Minibinder substitutions against a Pseudomonadota isochorismatase

The site on this target, an isochorismatase from Pseudomonadota, poses a problem of mixed chemistry. Its helices and loops place nonpolar side chains close to acidic, basic and polar ones, so a binder that covers the surface has to accommodate groups that favor burial beside groups that are costly to take out of water.

The target sequence, which may be one domain of the protein, is: MTTTPSPILTLERMREDIAKVLHEDASEIRDDDNLIDLGLDSIRAMTLLTRWREAGAHIDFADMAQRPELGYWWRLVRDGLPQN

The starting design is a minibinder of 94 residues: PEELLREIIEIAREFLPDEDIERAVRRYESVREAGLLPPREGYEFFAFHLVFDVIRRLRDAGDGGDGEEDKRLITSAATRLARKFSRLIKRYYN

Backbone model:
Amino acid sequence: MTTTPSPILTLERMREDIAKVLHEDASEIRDDDNLIDLGLDSIRAMTLLTRWREAGAHIDFADMAQRPELGYWWRLVRDGLPQN
Amino acid sequence: PEELLREIIEIAREFLPDEDIERAVRRYESVREAGLLPPREGYEFFAFHLVFDVIRRLRDAGDGGDGEEDKRLITSAATRLARKFSRLIKRYYN
Repeated sequence: MTTTPSPILTLERMREDIAKVLHEDASEIRDDDNLIDLGLDSIRAMTLLTRWREAGAHIDFADMAQRPELGYWWRLVRDGLPQN
Repeated sequence: PEELLREIIEIAREFLPDEDIERAVRRYESVREAGLLPPREGYEFFAFHLVFDVIRRLRDAGDGGDGEEDKRLITSAATRLARKFSRLIKRYYN
């Protein structure tokens, strides 16, 4: 059986994704920034959610809305990824 | 599918004025007519948009208050709304 190597969804990968949809440099996106205050809207947020689910993330729109912060989203994603 | 949209709207009325809901419905219909999302993902998009609208309005309205307490109130409202929508959508497609 051939298994595809799981792409590692990382904090930095998520930061770059967020920066791209906001048209900002990744260095401008802090872990504790409120992303809605930075201009993230529902369309861009849904784009990110879809992309991260395709990468294997177990994250829901309710989780993203609870705290729209990269650090929080990363913790949810990290907890759902294979740890071994 | 039209019944799910109606139920989402009914829940949203507990949290948003009718004008915000009507604007969100028009936006959802525009996205659906453009063929940008499948029906199920369209309902998630609609629900997510409503939640973001609540967050945005509360942050705009709370500019003069204590930021930490306002953030707790917004988080609680957004969480409750998002969880209701998530449960509804999951039940509908099960």

All structures and changes in binding described here are a computational model's predictions, not measurements. Each mutant is made from the current lead and compared with it, and every substitution is in the binder. The starting design is the first lead, although it cannot be placed on the target with confidence.

Mutant 1. F48Y adds a hydroxyl to Phe48 in binder helix 3, whose contacts are unknown because the lead has no reliable placement. The mutant ranks lower and is set aside. Its own position on the target is also uncertain, so there are no contacts to explain the loss.

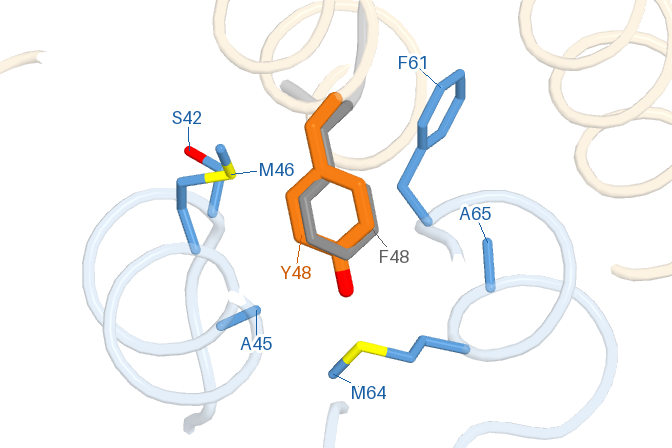
F48Y near target Ser42, Met46 and Phe61, with the old side chain in gray, the new one in orange and target residues in blue. The close-ups each come from a single predicted structure, whose polar contacts are dashed; some don't hold up in repeat predictions, and the text doesn't count them.

Mutant 2. I55M exchanges the branched Ile55 of binder helix 3, which has no established partner, for a longer and more flexible methionine. Predicted binding is worse. The complex remains poorly defined, leaving the cause open.

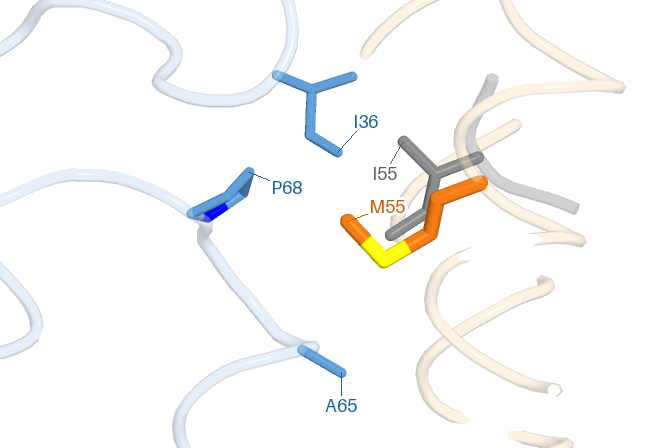
I55M beside target Ile36, Ala65 and Pro68.

Mutant 3. A82W puts a bulky indole at Ala82 in binder helix 4, again with no dependable contacts to start from. This mutant ranks below the current lead. Tryptophan needs far more room than alanine, but without a trustworthy pose a clash is only a guess.

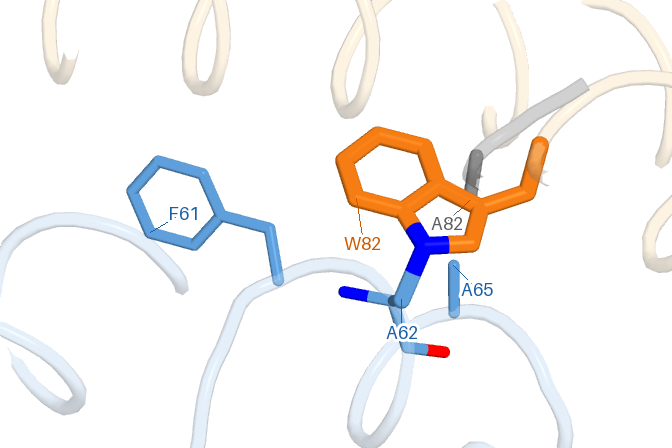
A82W with target Phe61, Ala62 and Ala65.

Mutant 4. R56E reverses the charge at Arg56 in binder helix 3, whose neighbors on the target are undetermined. The mutant is predicted to bind worse. It finds no convincing placement either, so the loss cannot be assigned to a particular charge pair.

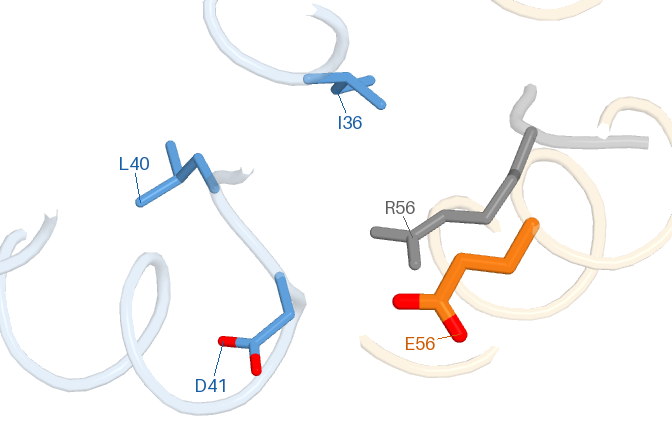
R56E near target Ile36, Leu40 and Asp41.

Mutant 5. I89Y replaces the aliphatic Ile89 of binder helix 4, also without assigned contacts, with an aromatic ring bearing a hydroxyl. It ranks lower than the current lead. How the chains meet is still unclear, as is the reason for the drop.

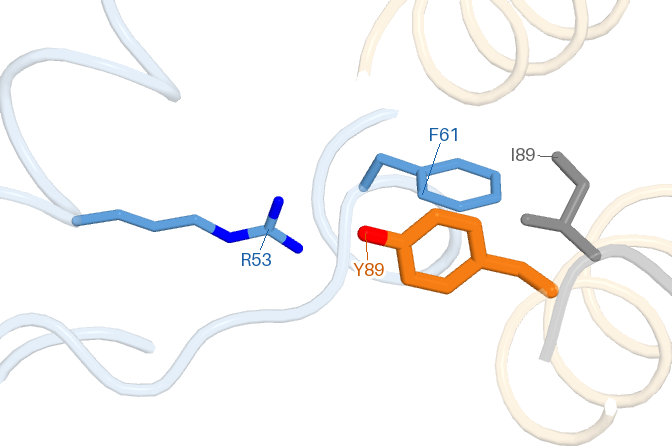
I89Y alongside target Arg53 and Phe61.

Mutant 6. E44Q and F45K alter adjacent residues of binder helix 3, neutralizing Glu44 and turning Phe45 into a lysine; neither original residue has known partners. Together they are predicted to bind worse, and the starting design remains the lead. The pose stays uncertain, and the effects of the two substitutions cannot be separated.

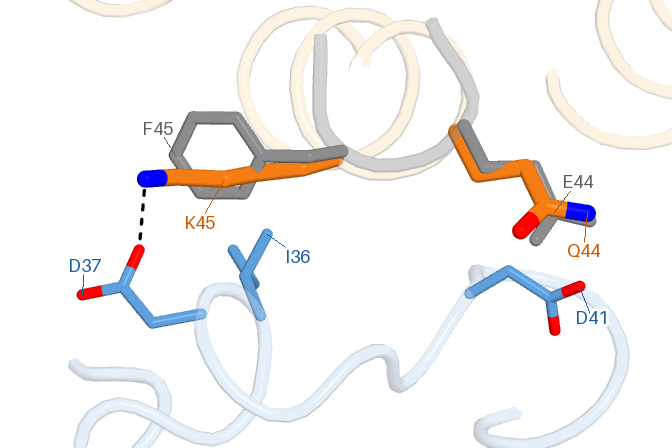
E44Q and F45K near target Ile36, Asp37 and Asp41, with the old binder superimposed on the new pose.

Mutant 7. F48M trades the ring of Phe48 in binder helix 3 for a flexible thioether chain, while T79A trims Thr79 in helix 4. Neither old residue has contacts that can be trusted. The mutant ranks higher and becomes the current lead, carrying both substitutions forward. The binder now has a credible pose, with Met48 nestled among target Ser42, Ala45, Met46 and Phe61, and binder Ala79 against target Gln66. Methionine may adapt to this patch better than the rigid phenylalanine or tyrosine, and alanine generally favors a helix more than threonine does. This comparison cannot say which substitution is responsible.

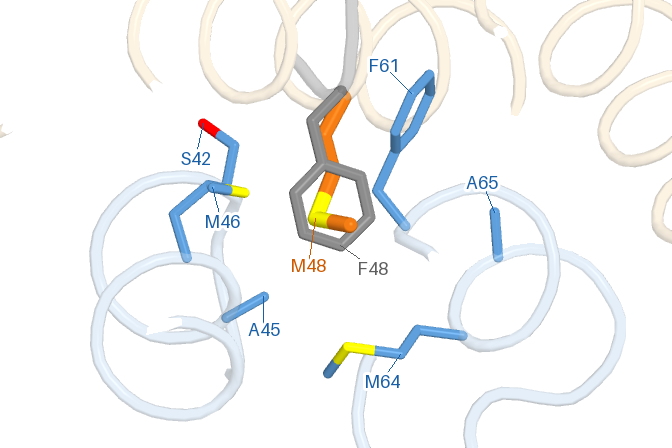
F48M among target Ser42, Ala45, Met46 and Phe61.

Mutant 8. H49L and A82M change binder His49, which only grazes target Ser42, and binder Ala82, which rests on target Ala62. The pair is predicted to bind worse and is dropped. Leu49 stays at the margin of Ser42, while Met82 reaches target Phe61 and Ala65 as well as Ala62. Elsewhere, binder Val31 gains target Ile43 and binder Leu37 gains target Ile43 and Met46, but binder Phe52 loses target Asp41 and binder Phe85 loses target Phe61. The longer side chain may shift the binder at the expense of existing packing, though neither substitution is tested alone. Added contacts need not mean a better fit.

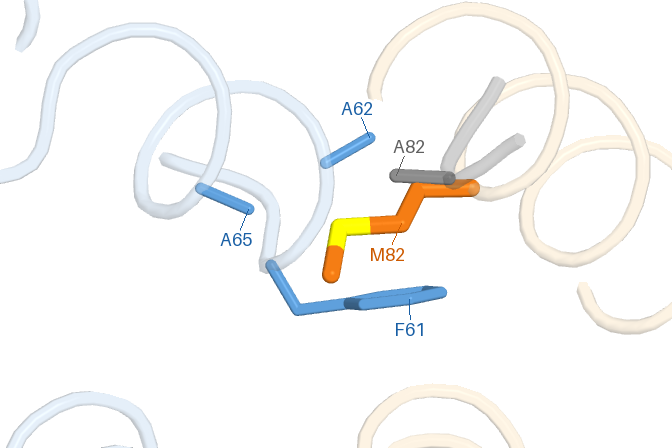
A82M against target Phe61, Ala62 and Ala65.

Mutant 9. A47W greatly enlarges Ala47 in binder helix 3, whose methyl group touches target Phe61. The mutant ranks lower. It no longer has a dependable placement on the target, plausibly because a rigid indole cannot fit beside the Phe61 ring.

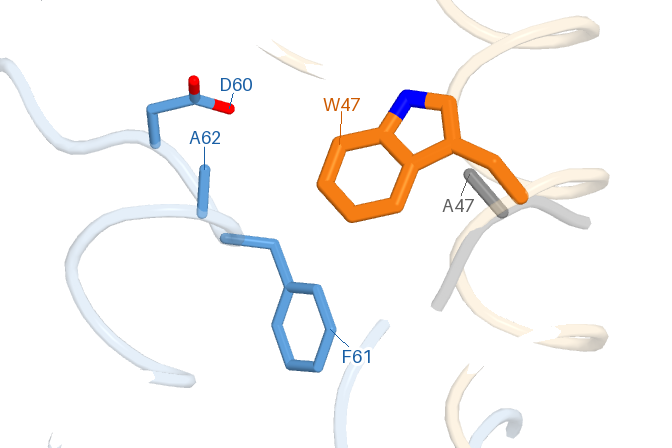
A47W beside target Asp60, Phe61 and Ala62.

Mutant 10. A82W is now made in a lead where binder Ala82 lies against target Ala62. This mutant is predicted to bind far worse. The defined pose disappears, suggesting that helix 4 approaches the target too closely to admit tryptophan. That reading agrees with mutants 3 and 8, which also enlarge this residue and rank lower.

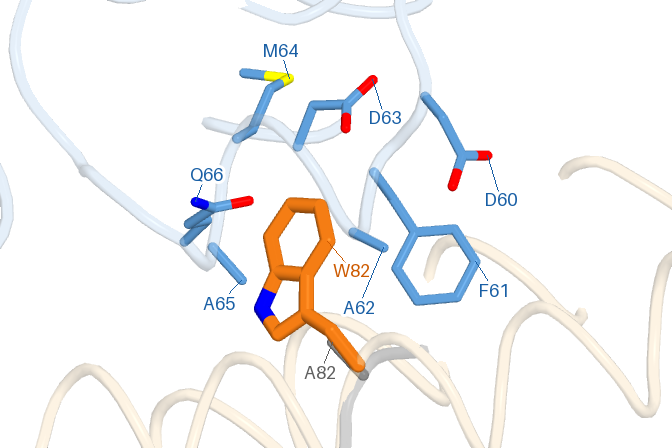
A82W overlaid on the earlier design's pose, with target residues Asp60 through Gln66.

Mutant 11. E44Y replaces binder Glu44, which lies against target Met46 and Phe61 and forms a salt bridge with target Arg53, while sitting near the like charge of target Asp60. The mutant ranks far below the current lead. Tyr44 cannot be assigned contacts because the complex becomes uncertain. Loss of the salt bridge is a likely cause, and the bulk of the ring may add to it.

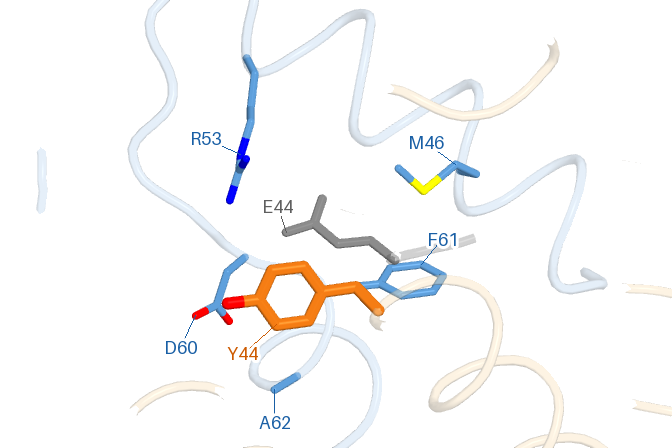
E44Y with target Met46, Arg53, Asp60 and Phe61.

Mutant 12. F45M substitutes methionine for Phe45 of binder helix 3, whose ring contacts target Ser42, Ile43 and Met46. The mutant is predicted to bind far better and takes over as the current lead. Met45 keeps the same partners, and the new contacts arise farther along the helix: binder Met48 meets target Ala65, binder Phe52 meets target Pro68, and binder Arg59 meets target Asn34. The likely explanation is that a slimmer, more pliable side chain lets the whole helix seat more closely.

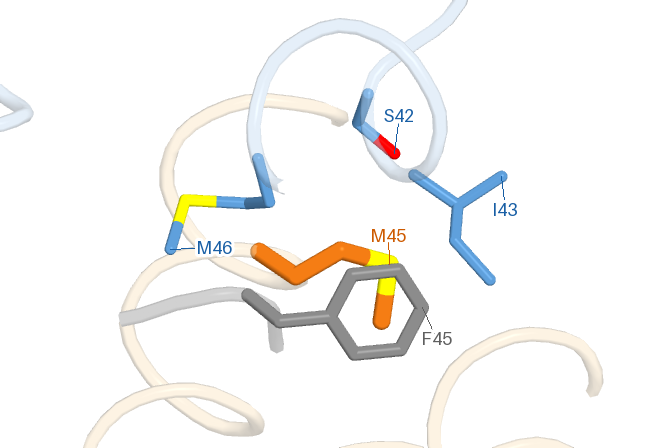
F45M next to target Ser42, Ile43 and Met46.

Mutant 13. E44T puts a short, neutral residue in place of binder Glu44, which still pairs with target Arg53, touches Met46 and Phe61, and lies near Asp60. The result ranks far lower. Thr44 retains the contacts with Met46 and Phe61, but the salt bridge is gone and binder Met48 loses target Ala65. Since both a large and a small neutral replacement fare badly, the charge pair with Arg53 appears to be worth much more than relief from any repulsion by Asp60.

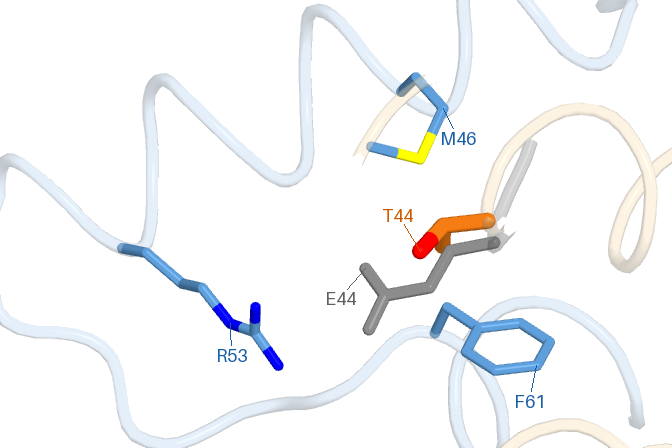
E44T near target Met46, Arg53 and Phe61.

Mutant 14. L37F places an aromatic ring at Leu37, a binder loop residue with no consistent target contact in the current lead. Predicted binding is better, and this mutant becomes the lead. Phe37 lies over target Ile43 and Met46. Elsewhere, binder Lys90 gains a salt bridge with target Asp60, binder Glu44 is no longer close to that aspartate, and binder Met48 gives up target Ser42. The ring probably covers nonpolar surface that leucine does not reliably reach, and the improved charge arrangement may contribute.

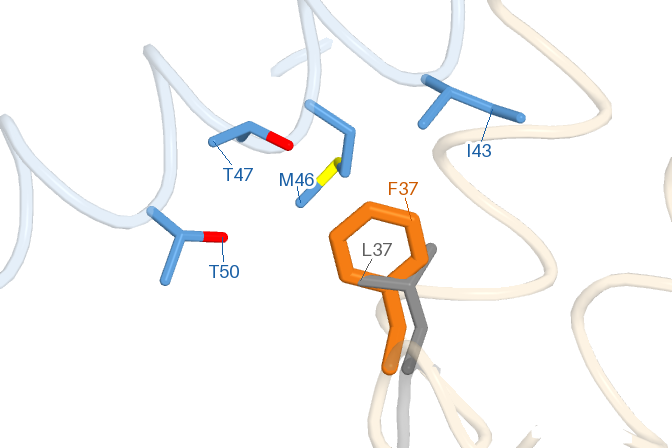
L37F with target Ile43, Met46, Thr47 and Thr50.

Mutant 15. A47Q introduces a longer, polar side chain where binder Ala47 touches target Phe61. The ranking is essentially unchanged, and the lead keeps alanine. Gln47 still meets Phe61, but binder Thr75, Ala79 and Ser86 lose their packing against target Arg67, Gln66 and Phe61, respectively. Glutamine can presumably bend out of the way as tryptophan cannot; the contacts do not explain why the losses on helix 4 cost so little.

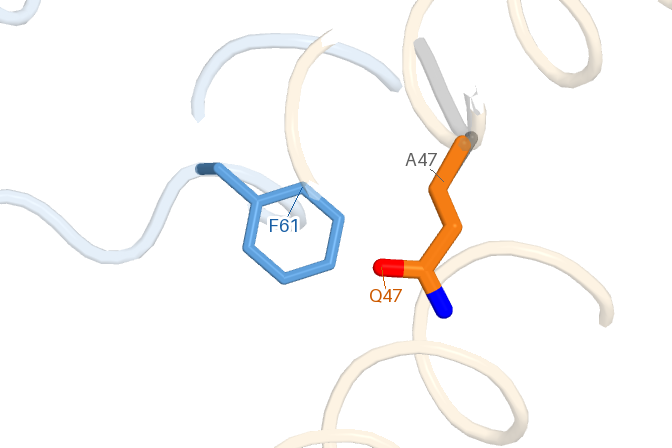
A47Q beside target Phe61.

Mutant 16. R59K and F85L alter binder Arg59, which touches target Asn34 and forms a salt bridge with Asp37, and binder Phe85, which leans on target Phe61. The mutant is predicted to bind about as well as the current lead and is not adopted. Lys59 keeps the salt bridge but loses Asn34, and Leu85 scarcely reaches Phe61. Binder Arg27 also parts from target Ile43, and binder Phe52 from target Pro68. These contacts seem dispensable here, unless the two substitutions offset each other.

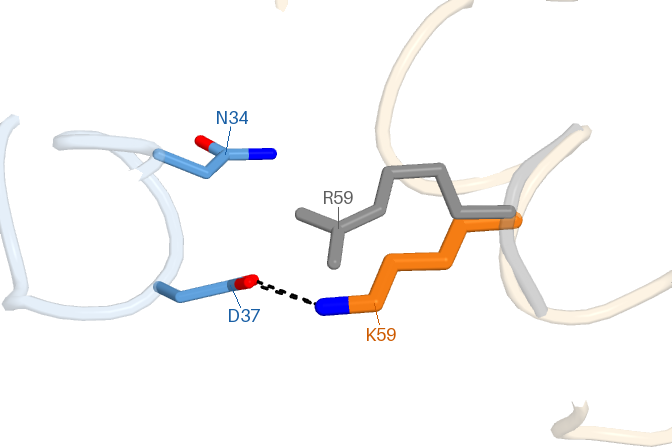
R59K, from the double mutant, with target Asn34 and Asp37.

Mutant 17. G62L adds a side chain at binder Gly62, a loop residue with no lasting target contact, and A79T restores threonine where binder Ala79 meets target Gln66. The mutant ranks about level with the current lead, and neither substitution is kept. Leu62 finds no steady partner, while Thr79 keeps the contact with Gln66 and adds a hydrogen bond to it. That bond may do little more than replace bonds to water. Tolerance of threonine hints that F48M matters more in mutant 7, although the different background and the accompanying G62L prevent a firm conclusion.

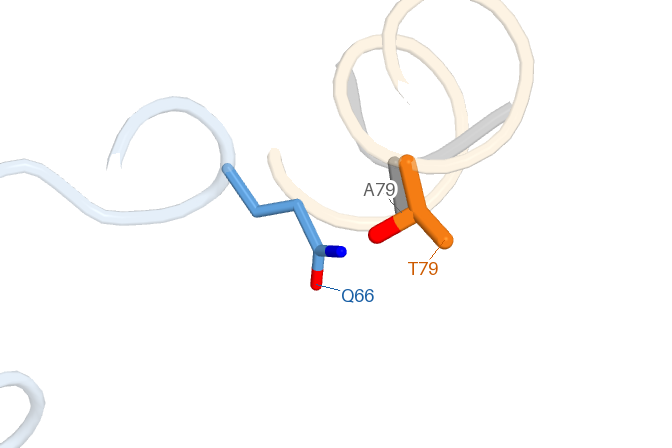
A79T next to target Gln66.

Mutant 18. R59K is made alone, at the binder arginine that contacts target Asn34 and pairs with Asp37. Predicted binding is about the same, so the lead retains arginine. Lys59 again preserves the salt bridge without touching Asn34, suggesting that either positive side chain serves. Read alongside mutant 16, this also implies that F85L has little effect.

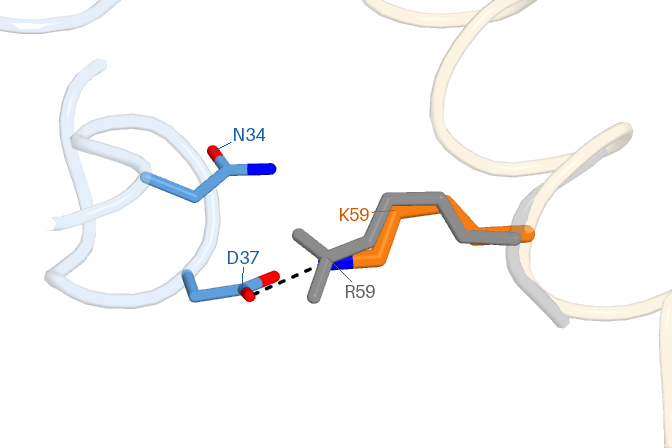
R59K alone, with target Asn34 and Asp37.

The best design overall is mutant 14, which carries L37F, F45M, F48M and T79A. It ranks far higher than the starting design, and its interface is predicted with confidence.

Its sequence is: PEELLREIIEIAREFLPDEDIERAVRRYESVREAGLFPPREGYEMFAMHLVFDVIRRLRDAGDGGDGEEDKRLITSAAARLARKFSRLIKRYYN

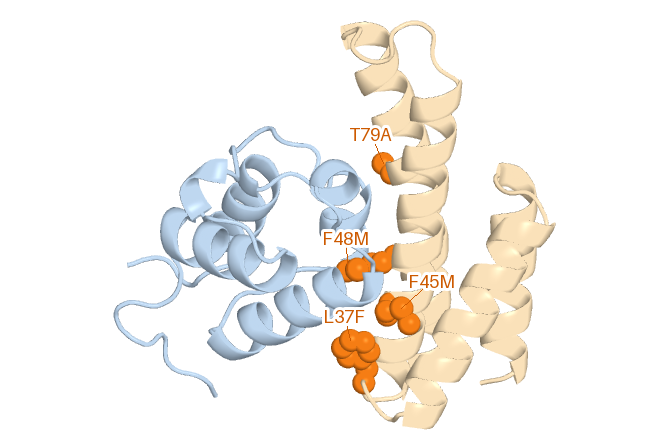
The whole final complex, with the target in pale blue, the binder in pale orange and the side chains changed by L37F, F45M, F48M and T79A as orange spheres.

The predictions favor a binder that lays a helix of adaptable nonpolar side chains across target Ile43, Ala45, Met46, Phe61 and Ala65. Methionine is strongly preferred to phenylalanine at binder position 45, and it also suits position 48, although that evidence comes from a paired substitution. An aromatic ring at binder loop position 37 extends the cover over target Ile43 and Met46. Binder Phe52 and Ile55 continue the interface toward target Ile36 and Pro68, while binder Phe85 and Ile89 adjoin target Phe61; these roles rest mainly on the modelled structure, and leucine appears acceptable at 85.

Around this nonpolar center, the predictions favor complementary charges. The best supported is binder Glu44 opposite target Arg53. Arginine or lysine at binder position 59 pairs with target Asp37, and binder Lys90 and Ser86 engage target Asp60, although neither is varied. Binder position 82 is best kept small, and position 47 small or flexible, while position 79 appears to accept alanine or threonine. The changes to avoid, by these predictions, are added bulk at 82, a large rigid ring at 47 and the loss of the negative charge at 44.